Scientist: The target is a bacterial ABM domain-containing protein: MSVCRITTLTMKSKKGADDMVQNYVSTAASKFPEAEQLLQIRADDTTVIAISLYEDYAAMERADAQRNQSIDTNNDIESVDKKVGTVELNHS

The starting antibody Fv, numbered sequentially along each chain, is: VH: QVQLQQSGPRLVRPSQTLSLTCAISGDSITAGLYSWSWIRQSPSRGLEWLGRTIVAFFRYNDYAVSVKSRITVNPDTSRNQFTLQLNSVTPEDTALYYCARRNLLSVIFVFEYWGQGTLVTVSS VL: QSALTQPASVSGSPGQSITISCTGTSSDIGDYNLVTWYQQHPDKAPKVLLYYVSKRPSGVSSRFSGSKSGNTASLTISGLQAEDQADYHCSSYAAAANVVFGGGTKLTVL

This is the structural model for those sequences.
């Protein structure tokens, strides 16, 4: 059962969002090796959305610790919304 | 206000099954993405996580290696509770047993609600 | 060997500072900041004292502080008071998505 994690971050500034996107692009593949897909989406100057797919809940939960720690230690984040769901359609 | 109320016997004989119930009030066992755990405490081992059930849009159970062959954690959604069954107990299973909840959508890793504790003695 | 190691007991006098250690492995503590400390008074369930090594929930005194160096996390209680007499437990979110606890430390206020 494929599982998706969606994390919406509102950053305090455009620079904070720029820096966080650059860091995610350069490090995410090595940090989250079990992810079947990683998407980093810039929705506007201060809104960044990360979408990741995992084979099952256990794989997602193993990755979750790294993601939650990164969010908690970033002082440029104003707010966080996290959702977890099953993937009902995956078409590419 | 969320509360976890435990019940079950306090004396169990060796080789029997220890069974405990954790009843939930102030929220539904299925209301969110929660981990419903059993944790025990003894003077020799301190706190020891035993296992959990996750009851949401999916079901997932996970057990500590040390008890994996003997443990079952079952939700009962109609009664808004979950149970511990620990088979083939020995005196080493004598402990104070707690149920506890963790919010899996939280970015922090804490057990935010605990039951009152049930002291179970395994003895002949 | 994934269990976290704490001293069995520590003691201090009112007004002093004490530190409780919690040692694990790189996969338990060193590589992550997922250490939670619980305070437990007699006949009570554990209560969250610190999370993410050093963060205090609302209502927890600033006399409680936390730190981490390598594979060791530390809880420091400054200005020790009689009500601080309790058991203290560290925990870590293990890489296998399970929580591991230390053996617990009994703090005696003299």
């Amino acid at each position: 059962m494929s599982v998706c994690r969606i994390t919406t971050l509102t950053m305090k500034s455009k620079k904070g969002a720029d820096d966080m996107v650059q860091n995610y692009v350069s490090t995410a593949a090595s940090k989250f090796p079990e992810a079947e897909q990683l998407l980093q989406i810039r929705a506007d100057d201060t809104t960044v959305i990360a979408i990741s797919l995992y084979e099952d809940y256990a794989a997602m939960e193993r990755a979750d610790a790294q993601r939650n720690q990164s969010i908690d230690t970033n002082n440029d984040i104003e707010s966080v919304d996290k959702k977890v769901g099953t993937v009902e359609l995956n078409h590419s | 206000q969320v509360q976890l109320q435990q019940s079950g016997p306090r004396l169990v004989r060796p080789s029997q099954t220890l069974s405990l119930t954790c009843a939930i009030s102030g929220d539904s066992i299925t209301a969110g993405l929660y981990s419903w755990s059993w944790i025990r405490q003894s003077p020799s081992r301190g706190l020891e996580w035993l296992g959990r059930t996750i009851v949401a849009f999916f079901r997932y159970n996970d057990y500590a290696v040390s008890v994996k062959s003997r443990i079952t954690v079952n939700p009962d959604t109609s009664r808004n509770q979950f149970t511990l069954q620990l088979n083939s107990v020995t005196p080493e299973d004598t402990a104070l047993y707690y149920c506890a909840r963790r919010n899996l959508l939280s970015v922090i890793f804490v057990f935010e609600y605990w039951g009152q504790g049930t002291l179970v003695t395994v003895s002949s | 060997q994934s269990a976290l190691t704490q001293p069995a007991s520590v003691s201090g006098s009112p007004g002093q500072s004490i530190t409780i250690s919690c040692t694990g492995t790189s996969s338990d503590i060193g590589d992550y900041n997922l250490v939670t400390w619980y305070q437990q008074h007699p006949d009570k369930a554990p209560k969250v004292l610190l999370y993410y090594v050093s963060k205090r929930p609302s209502g927890v005194s600033s006399r409680f502080s936390g730190s981490k160096s390598g594979n060791t996390a530390s809880l420091t209680i400054s200005g020790l008071q009689a009500e601080d007499q309790a058991d203290y437990h560290c925990s870590s979110y293990a890489a296998a998505a399970n929580v591991v606890f230390g053996g617990g430390t009994k703090l005696t206020v003299l």

Colleague: All structures and binding effects here are model predictions, so experiments might show something different.

Scientist: What happens with tyrosine in place of heavy-chain Phe57 and arginine in place of heavy-chain Leu104?

Colleague: Predicted affinity decreases sharply, so the starting design remains the running best. Phe57, in CDR-H2, lies against Val84 and Gly85 on a strand of the target, while Leu104, in CDR-H3, makes a backbone hydrogen bond with target Lys82. The mutant cannot be placed reliably, leaving the cause unclear.

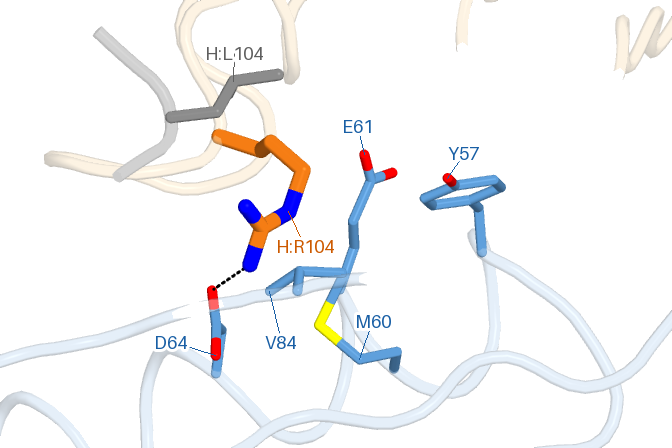
Arginine (orange) in place of heavy-chain Leu104 (gray), near target Tyr57, Glu61 and Val84 (blue). Dashes in these pictures mark polar contacts in a single prediction; some don't hold up in repeat predictions, and the text doesn't count them.

Scientist: What about leucine in place of heavy-chain Val107 and aspartate in place of light-chain Asn33?

Colleague: That is expected to help, and both mutations are kept. In CDR-H3, valine touches only Asn68 on a target helix, whereas the longer leucine also reaches target Ile71 and Val80, probably burying more nonpolar surface. In CDR-L1, aspartate hydrogen-bonds to target Gln69, as asparagine does.

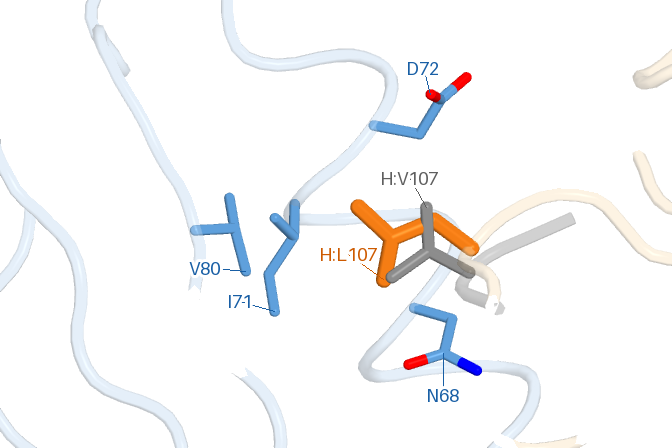
Leucine in place of heavy-chain Val107, near target Asn68, Ile71 and Val80.

Scientist: How does the mutant with tyrosine in place of heavy-chain Ile54 and histidine in place of heavy-chain Phe109 fare?

Colleague: The pair is expected to hurt badly, and neither mutation stays. Ile54, in CDR-H2, rests on target Tyr57, and Phe109, in CDR-H3, on target Ala65 and Asn68. Added bulk or polarity might disturb that packing, but no dependable bound structure emerges to check.

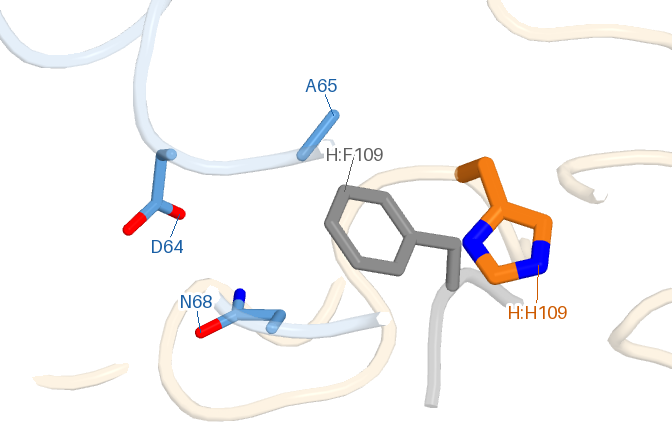
Histidine in place of heavy-chain Phe109, overlaid on the earlier pose near target Asp64, Ala65 and Asn68.

Scientist: And asparagine back in place of light-chain Asp33, with arginine in place of light-chain Lys55?

Colleague: Predicted affinity is essentially unchanged, so the running best keeps Asp33 and Lys55. Asparagine still bonds to target Gln69, and arginine in CDR-L2 reproduces lysine's salt bridge and backbone hydrogen bond with target Asp72. Either positive side chain seems adequate.

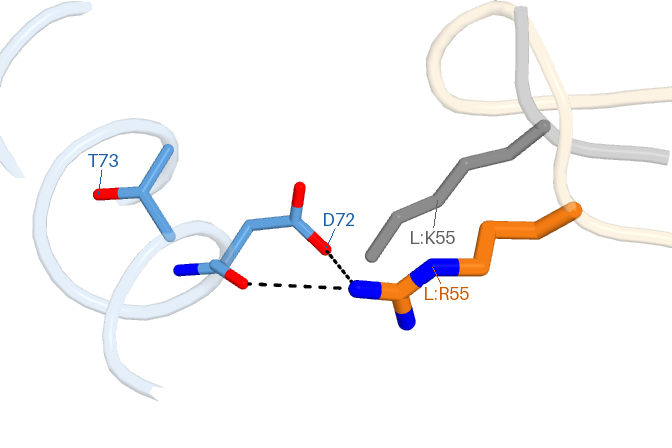
Arginine in place of light-chain Lys55, near target Asp72 and Thr73.

Scientist: How about valine in place of heavy-chain Leu107 and proline in place of light-chain Ala97?

Colleague: Predicted affinity decreases, so both are dropped. Valine gives up target Ile71 and Val80. Proline in CDR-L3 meets target Ala58, but heavy-chain Phe57 leaves the target strand. The lost packing may outweigh the gains.

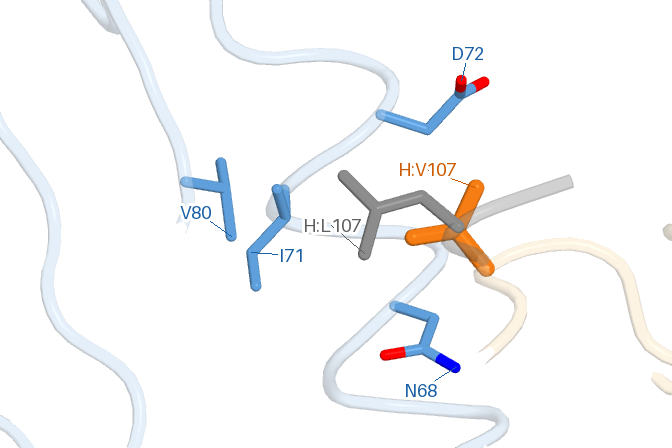
Valine in place of heavy-chain Leu107, near target Asn68, Ile71 and Val80.

Scientist: Suppose aspartate goes in place of both heavy-chain Asn103 and Leu104?

Colleague: Predicted affinity increases, making this the running best. Position 103 has no lasting target contact either way. Asp104 trades the backbone bond with target Lys82 for a hydrogen bond to target Tyr57, which may compensate for sitting near the like-charged target Glu61. Heavy-chain Leu107 meanwhile moves from target Ile71 and Val80 to Asp64.

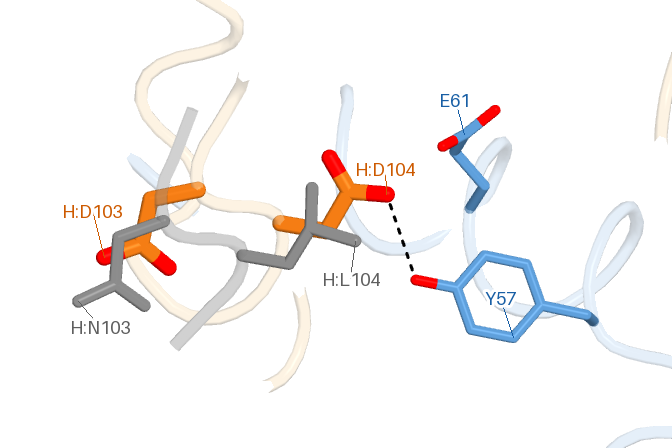
Aspartates in place of heavy-chain Asn103 and Leu104, near target Tyr57 and Glu61.

Scientist: What of tyrosine in place of heavy-chain Phe58, with tryptophan in place of both heavy-chain Tyr60 and light-chain Tyr93?

Colleague: They are expected to hurt and are left behind. The binder shifts: in CDR-H2, Tyr58 bonds to target Glu88 but loses Met1 and Tyr57, while Trp60 adds target Val3. In CDR-L3, Trp93 only grazes the helix where tyrosine covers target Arg62 and Ala65. Larger rings may fit less well here.

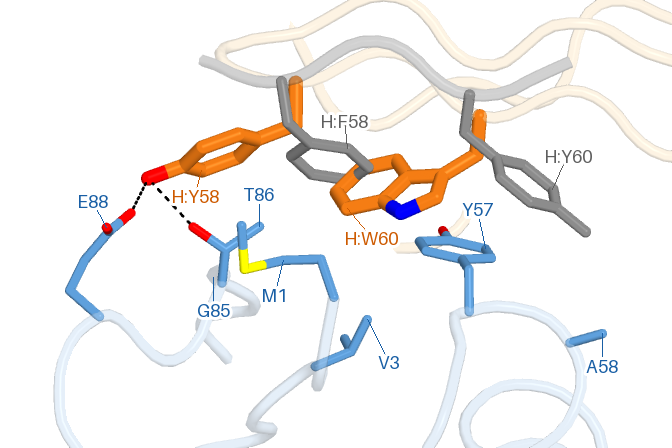
Tyrosine in place of heavy-chain Phe58 and tryptophan in place of heavy-chain Tyr60, near target Val3, Tyr57 and Glu88.

Scientist: And methionine in place of heavy-chain Tyr60, tryptophan in place of heavy-chain Asp104 and glutamine in place of light-chain Tyr52?

Colleague: Predicted affinity decreases greatly, and nothing is kept. In the running best, Tyr60 and Asp104 engage target Tyr57, and Tyr52, in CDR-L2, hydrogen-bonds to target Asp72. The mutant's placement is too uncertain to show which interactions survive.

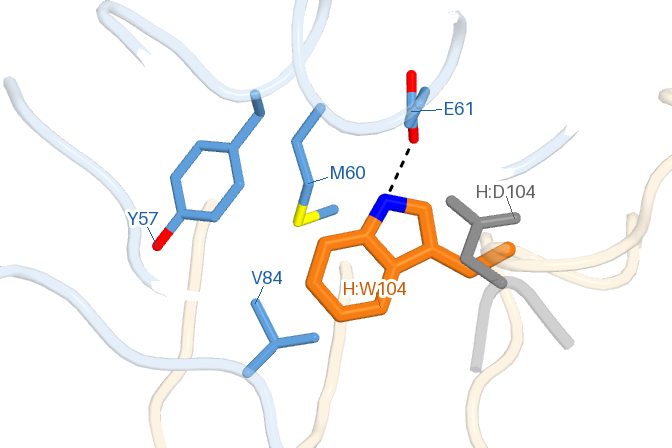
Tryptophan in place of heavy-chain Asp104, near target Tyr57, Glu61 and Val84.

Scientist: What does methionine do in place of heavy-chain Asp104, heavy-chain Leu105 and light-chain Tyr93?

Colleague: The trio is expected to hurt severely, so the running best holds. Met104 touches target Tyr57 without the hydrogen bond, Met105 adds target Val84, and Met93 exchanges target Arg62 and Ala65 for Glu61. The binder moves and heavy-chain Phe57 loses the strand, so the new packing appears a poor substitute.

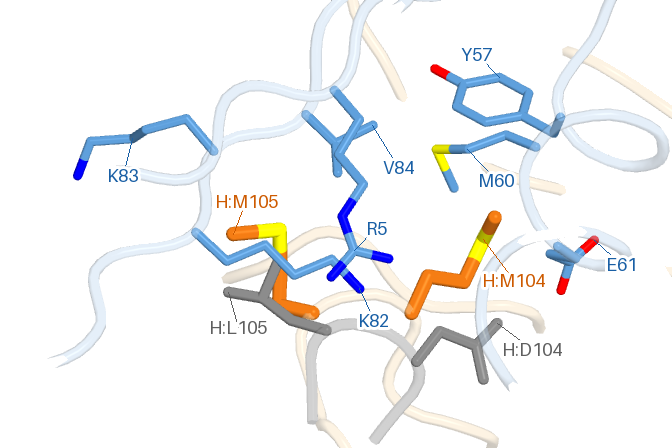
Methionines in place of heavy-chain Asp104 and Leu105, near target Tyr57, Glu61 and Lys82.

Scientist: Take arginine in place of heavy-chain Asp104, aspartate in place of heavy-chain Leu107 and tryptophan in place of light-chain Tyr32.

Colleague: Predicted affinity decreases steeply, and all are discarded. Arg104 finds no stable partner. Asp107 forms a salt bridge with target Lys82, but sacrifices leucine's helix packing and approaches target Asp72, where repulsion is plausible. Trp32, in CDR-L1, meets target Arg62 instead of Ala65 and Gln66.

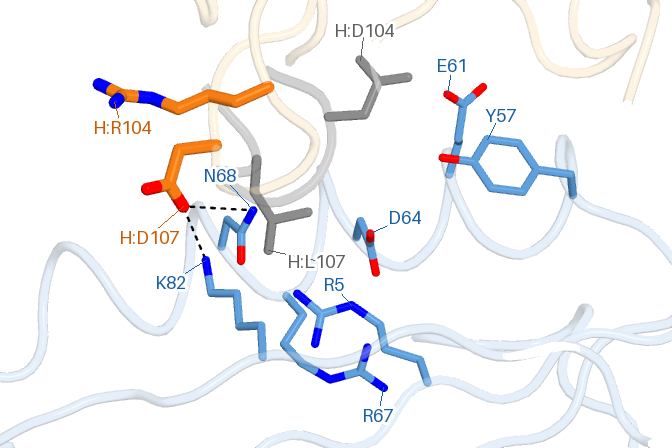
Aspartate in place of heavy-chain Leu107 and arginine in place of heavy-chain Asp104, near target Tyr57, Asn68 and Lys82.

Scientist: How about proline in place of heavy-chain Phe57, glutamine in place of light-chain Leu34 and phenylalanine in place of light-chain Tyr93?

Colleague: Together they are expected to help, and all join the running best. Proline largely releases the target strand, but neighboring heavy-chain Phe58 picks up target Val3, Val84 and Gly85, apparently compensating. Gln34 retains target Ala65, while Phe93 adds target Glu61 to Arg62 and Ala65.

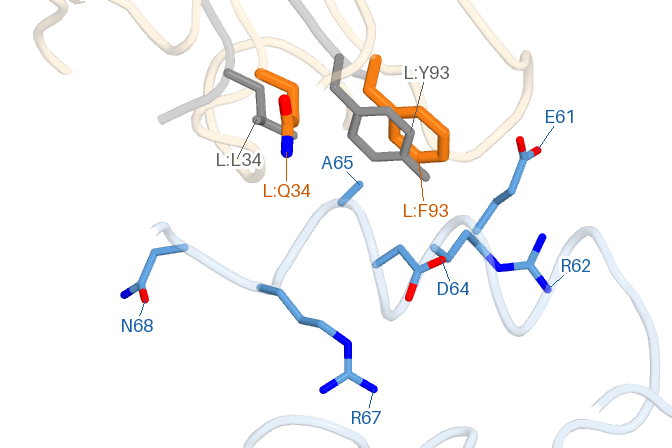
Phenylalanine in place of light-chain Tyr93 and glutamine in place of light-chain Leu34, near target Glu61, Arg62 and Ala65.

Scientist: And glutamine in place of heavy-chain Arg52, with leucine in place of heavy-chain Phe109?

Colleague: A large decrease in predicted affinity rules them out. Neutral glutamine in CDR-H2 reduces the salt bridge with target Glu61 to a hydrogen bond. Leucine keeps target Ala65 but loses Glu61 and Asp64. Both charge pairing and ring packing may matter on this helix.

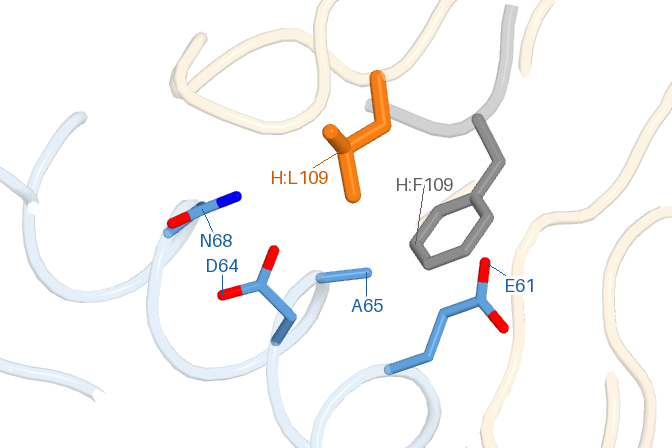
Leucine in place of heavy-chain Phe109, near target Glu61, Asp64 and Ala65.

Scientist: What about aspartate in place of heavy-chain Leu105 and tyrosine in place of light-chain Gln34?

Colleague: This pair is expected to hurt greatly and is set aside. Leucine lies along target Lys82 and Lys83, whereas aspartate hardly reaches Lys82 despite its opposite charge. Those lysines may serve mainly as packing surface. Tyr34 adds target Gln69, but heavy-chain Asp104 loses its bond to target Tyr57.

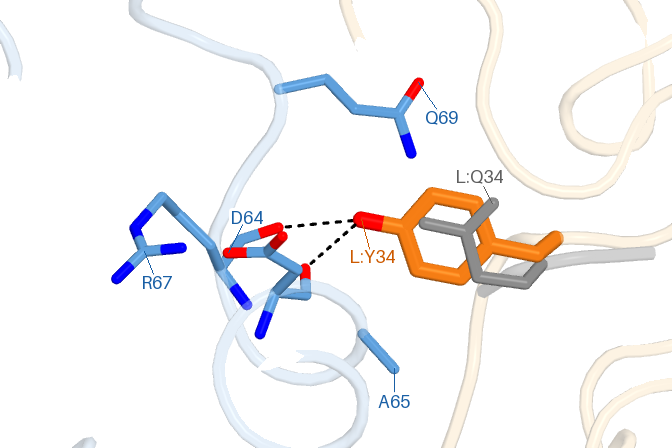
Tyrosine in place of light-chain Gln34, near target Ala65 and Gln69.

Scientist: Consider asparagine in place of heavy-chain Arg102 and leucine in place of heavy-chain Ile108.

Colleague: Predicted affinity decreases sharply, so neither CDR-H3 mutation stays. Leu108 settles against target Glu61 and Ala65, where isoleucine only brushes Gln69. However, the short, neutral Asn102 loses the salt bridge to target Glu61, which may outweigh that gain.

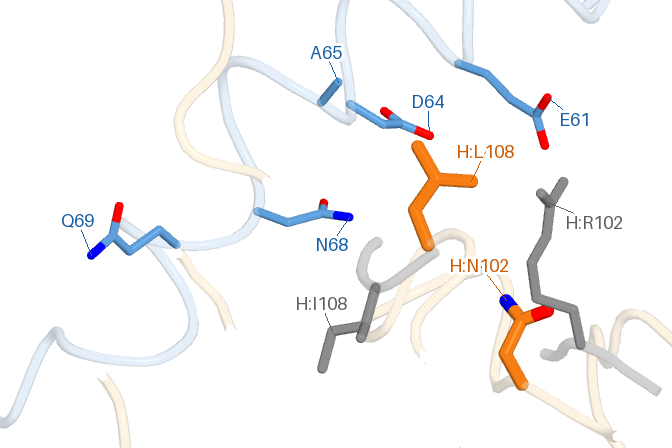
Leucine in place of heavy-chain Ile108 and asparagine in place of heavy-chain Arg102, near target Glu61 and Ala65.

Scientist: What about three heavy-chain mutations: leucine in place of Ile54, glutamate in place of Asp104 and phenylalanine in place of Leu105?

Colleague: They are expected to hurt, leaving the running best as it is. Leu54 and Glu104 preserve the interactions with target Tyr57, while Phe105 gains a backbone bond to target Lys82 and loses Lys83. These modest differences do not clearly explain the result.

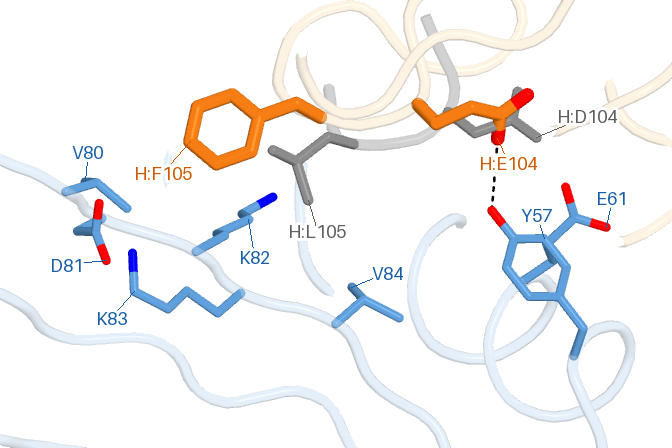
Phenylalanine in place of heavy-chain Leu105 and glutamate in place of heavy-chain Asp104, near target Tyr57, Lys82 and Lys83.

Scientist: And tyrosine in place of heavy-chain Ile108, with asparagine in place of both light-chain Tyr52 and Ala96?

Colleague: Predicted affinity increases, and all are kept. Tyr108 and Asn52 turn from target Gln69 to hydrogen-bond with Asp72, whose carboxylate plausibly suits these donors. Asn96 only skims target Arg62. As the binder shifts, heavy-chain Leu107 gains a backbone bond with target Asn68, and heavy-chain Asp104 swaps target Tyr57 for a backbone bond with Lys82.

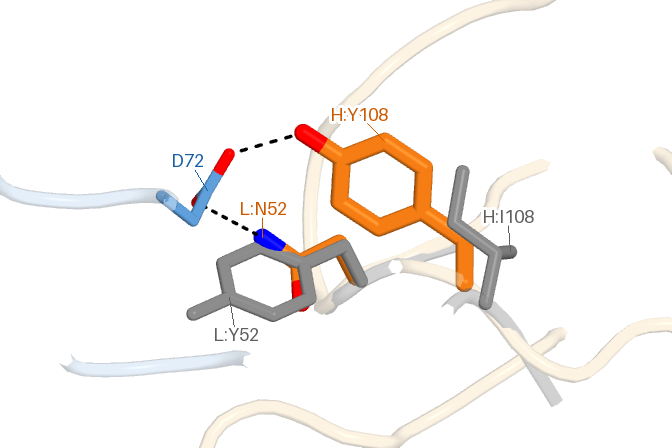
Asparagine in place of light-chain Tyr52 and tyrosine in place of heavy-chain Ile108 near target Asp72, with the old binder overlaid on the new pose.

Scientist: From there, what about valine in place of heavy-chain Leu107 and leucine in place of light-chain Tyr32?

Colleague: That is expected to hurt, so both are dropped. Valine still touches target Asn68 and Ile71, but loses Asp72 and the backbone bond. Leu32 exchanges target Gln66 for Gln69. Valine again may be too short.

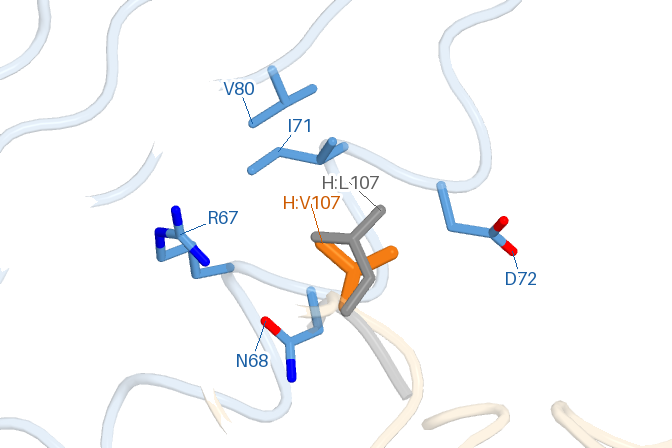
Valine in place of heavy-chain Leu107, near target Asn68, Ile71 and Asp72.

Scientist: And phenylalanine in place of heavy-chain Leu33, valine in place of light-chain Tyr32 and leucine in place of light-chain Gln34?

Colleague: Predicted affinity decreases greatly, and none is kept. Phe33 in CDR-H1 adds target Lys82 to Val84, and Leu34 meets target Ala65. But Val32 scarcely reaches the helix that tyrosine covers, and heavy-chain Asp104 and Leu107 lose their backbone bonds, which may account for the drop.

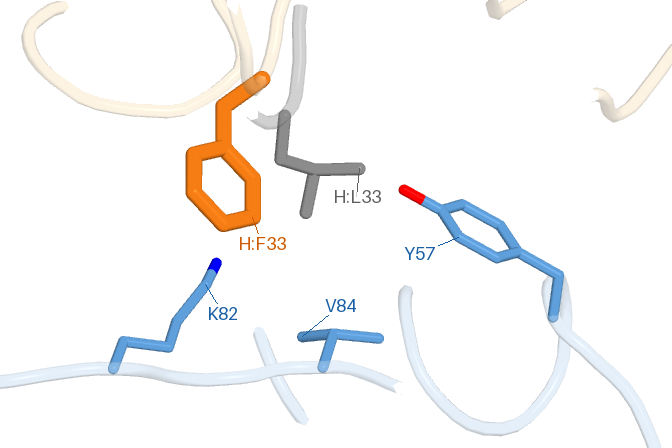
Phenylalanine in place of heavy-chain Leu33, near target Tyr57, Lys82 and Val84.

Scientist: Which design is best overall?

Colleague: The mutant that introduces heavy-chain Tyr108 with light-chain Asn52 and Asn96 has a confidently modelled interface and far higher predicted affinity than the start: VH: QVQLQQSGPRLVRPSQTLSLTCAISGDSITAGLYSWSWIRQSPSRGLEWLGRTIVAPFRYNDYAVSVKSRITVNPDTSRNQFTLQLNSVTPEDTALYYCARRDDLSLYFVFEYWGQGTLVTVSS VL: QSALTQPASVSGSPGQSITISCTGTSSDIGDYDQVTWYQQHPDKAPKVLLYNVSKRPSGVSSRFSGSKSGNTASLTISGLQAEDQADYHCSSFAANANVVFGGGTKLTVL

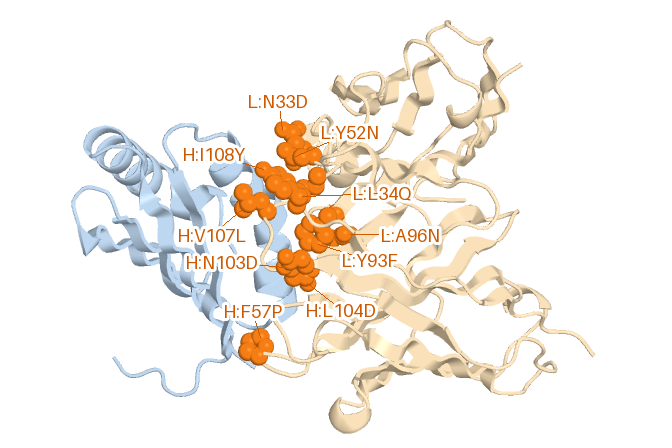
The final complex, with the target pale blue, the binder pale orange and side chains that differ from the start as orange spheres.

Scientist: What does this target want from a binder?

Colleague: The predictions favor positive heavy-chain Arg52 and Arg102 against target Glu61, and hydrogen-bond donors, heavy-chain Tyr108 and light-chain Asn52, at target Asp72 beside a positive light-chain residue 55. They favor nonpolar or aromatic heavy-chain Leu33, Ile54, Phe58, Tyr60 and Leu105 over target Tyr57 and the strand, with heavy-chain Leu107 and Phe109 and light-chain Tyr32 and Phe93 along the helix. At heavy-chain 104, they lean toward the small, acidic aspartate.

They disfavor neutralizing those arginines, putting acids at heavy-chain 105 or 107, enlarging heavy-chain 104 and trimming the side chains at heavy-chain 107 and 109 or light-chain 32. Because the mutations always come in groups, each preference remains an inference.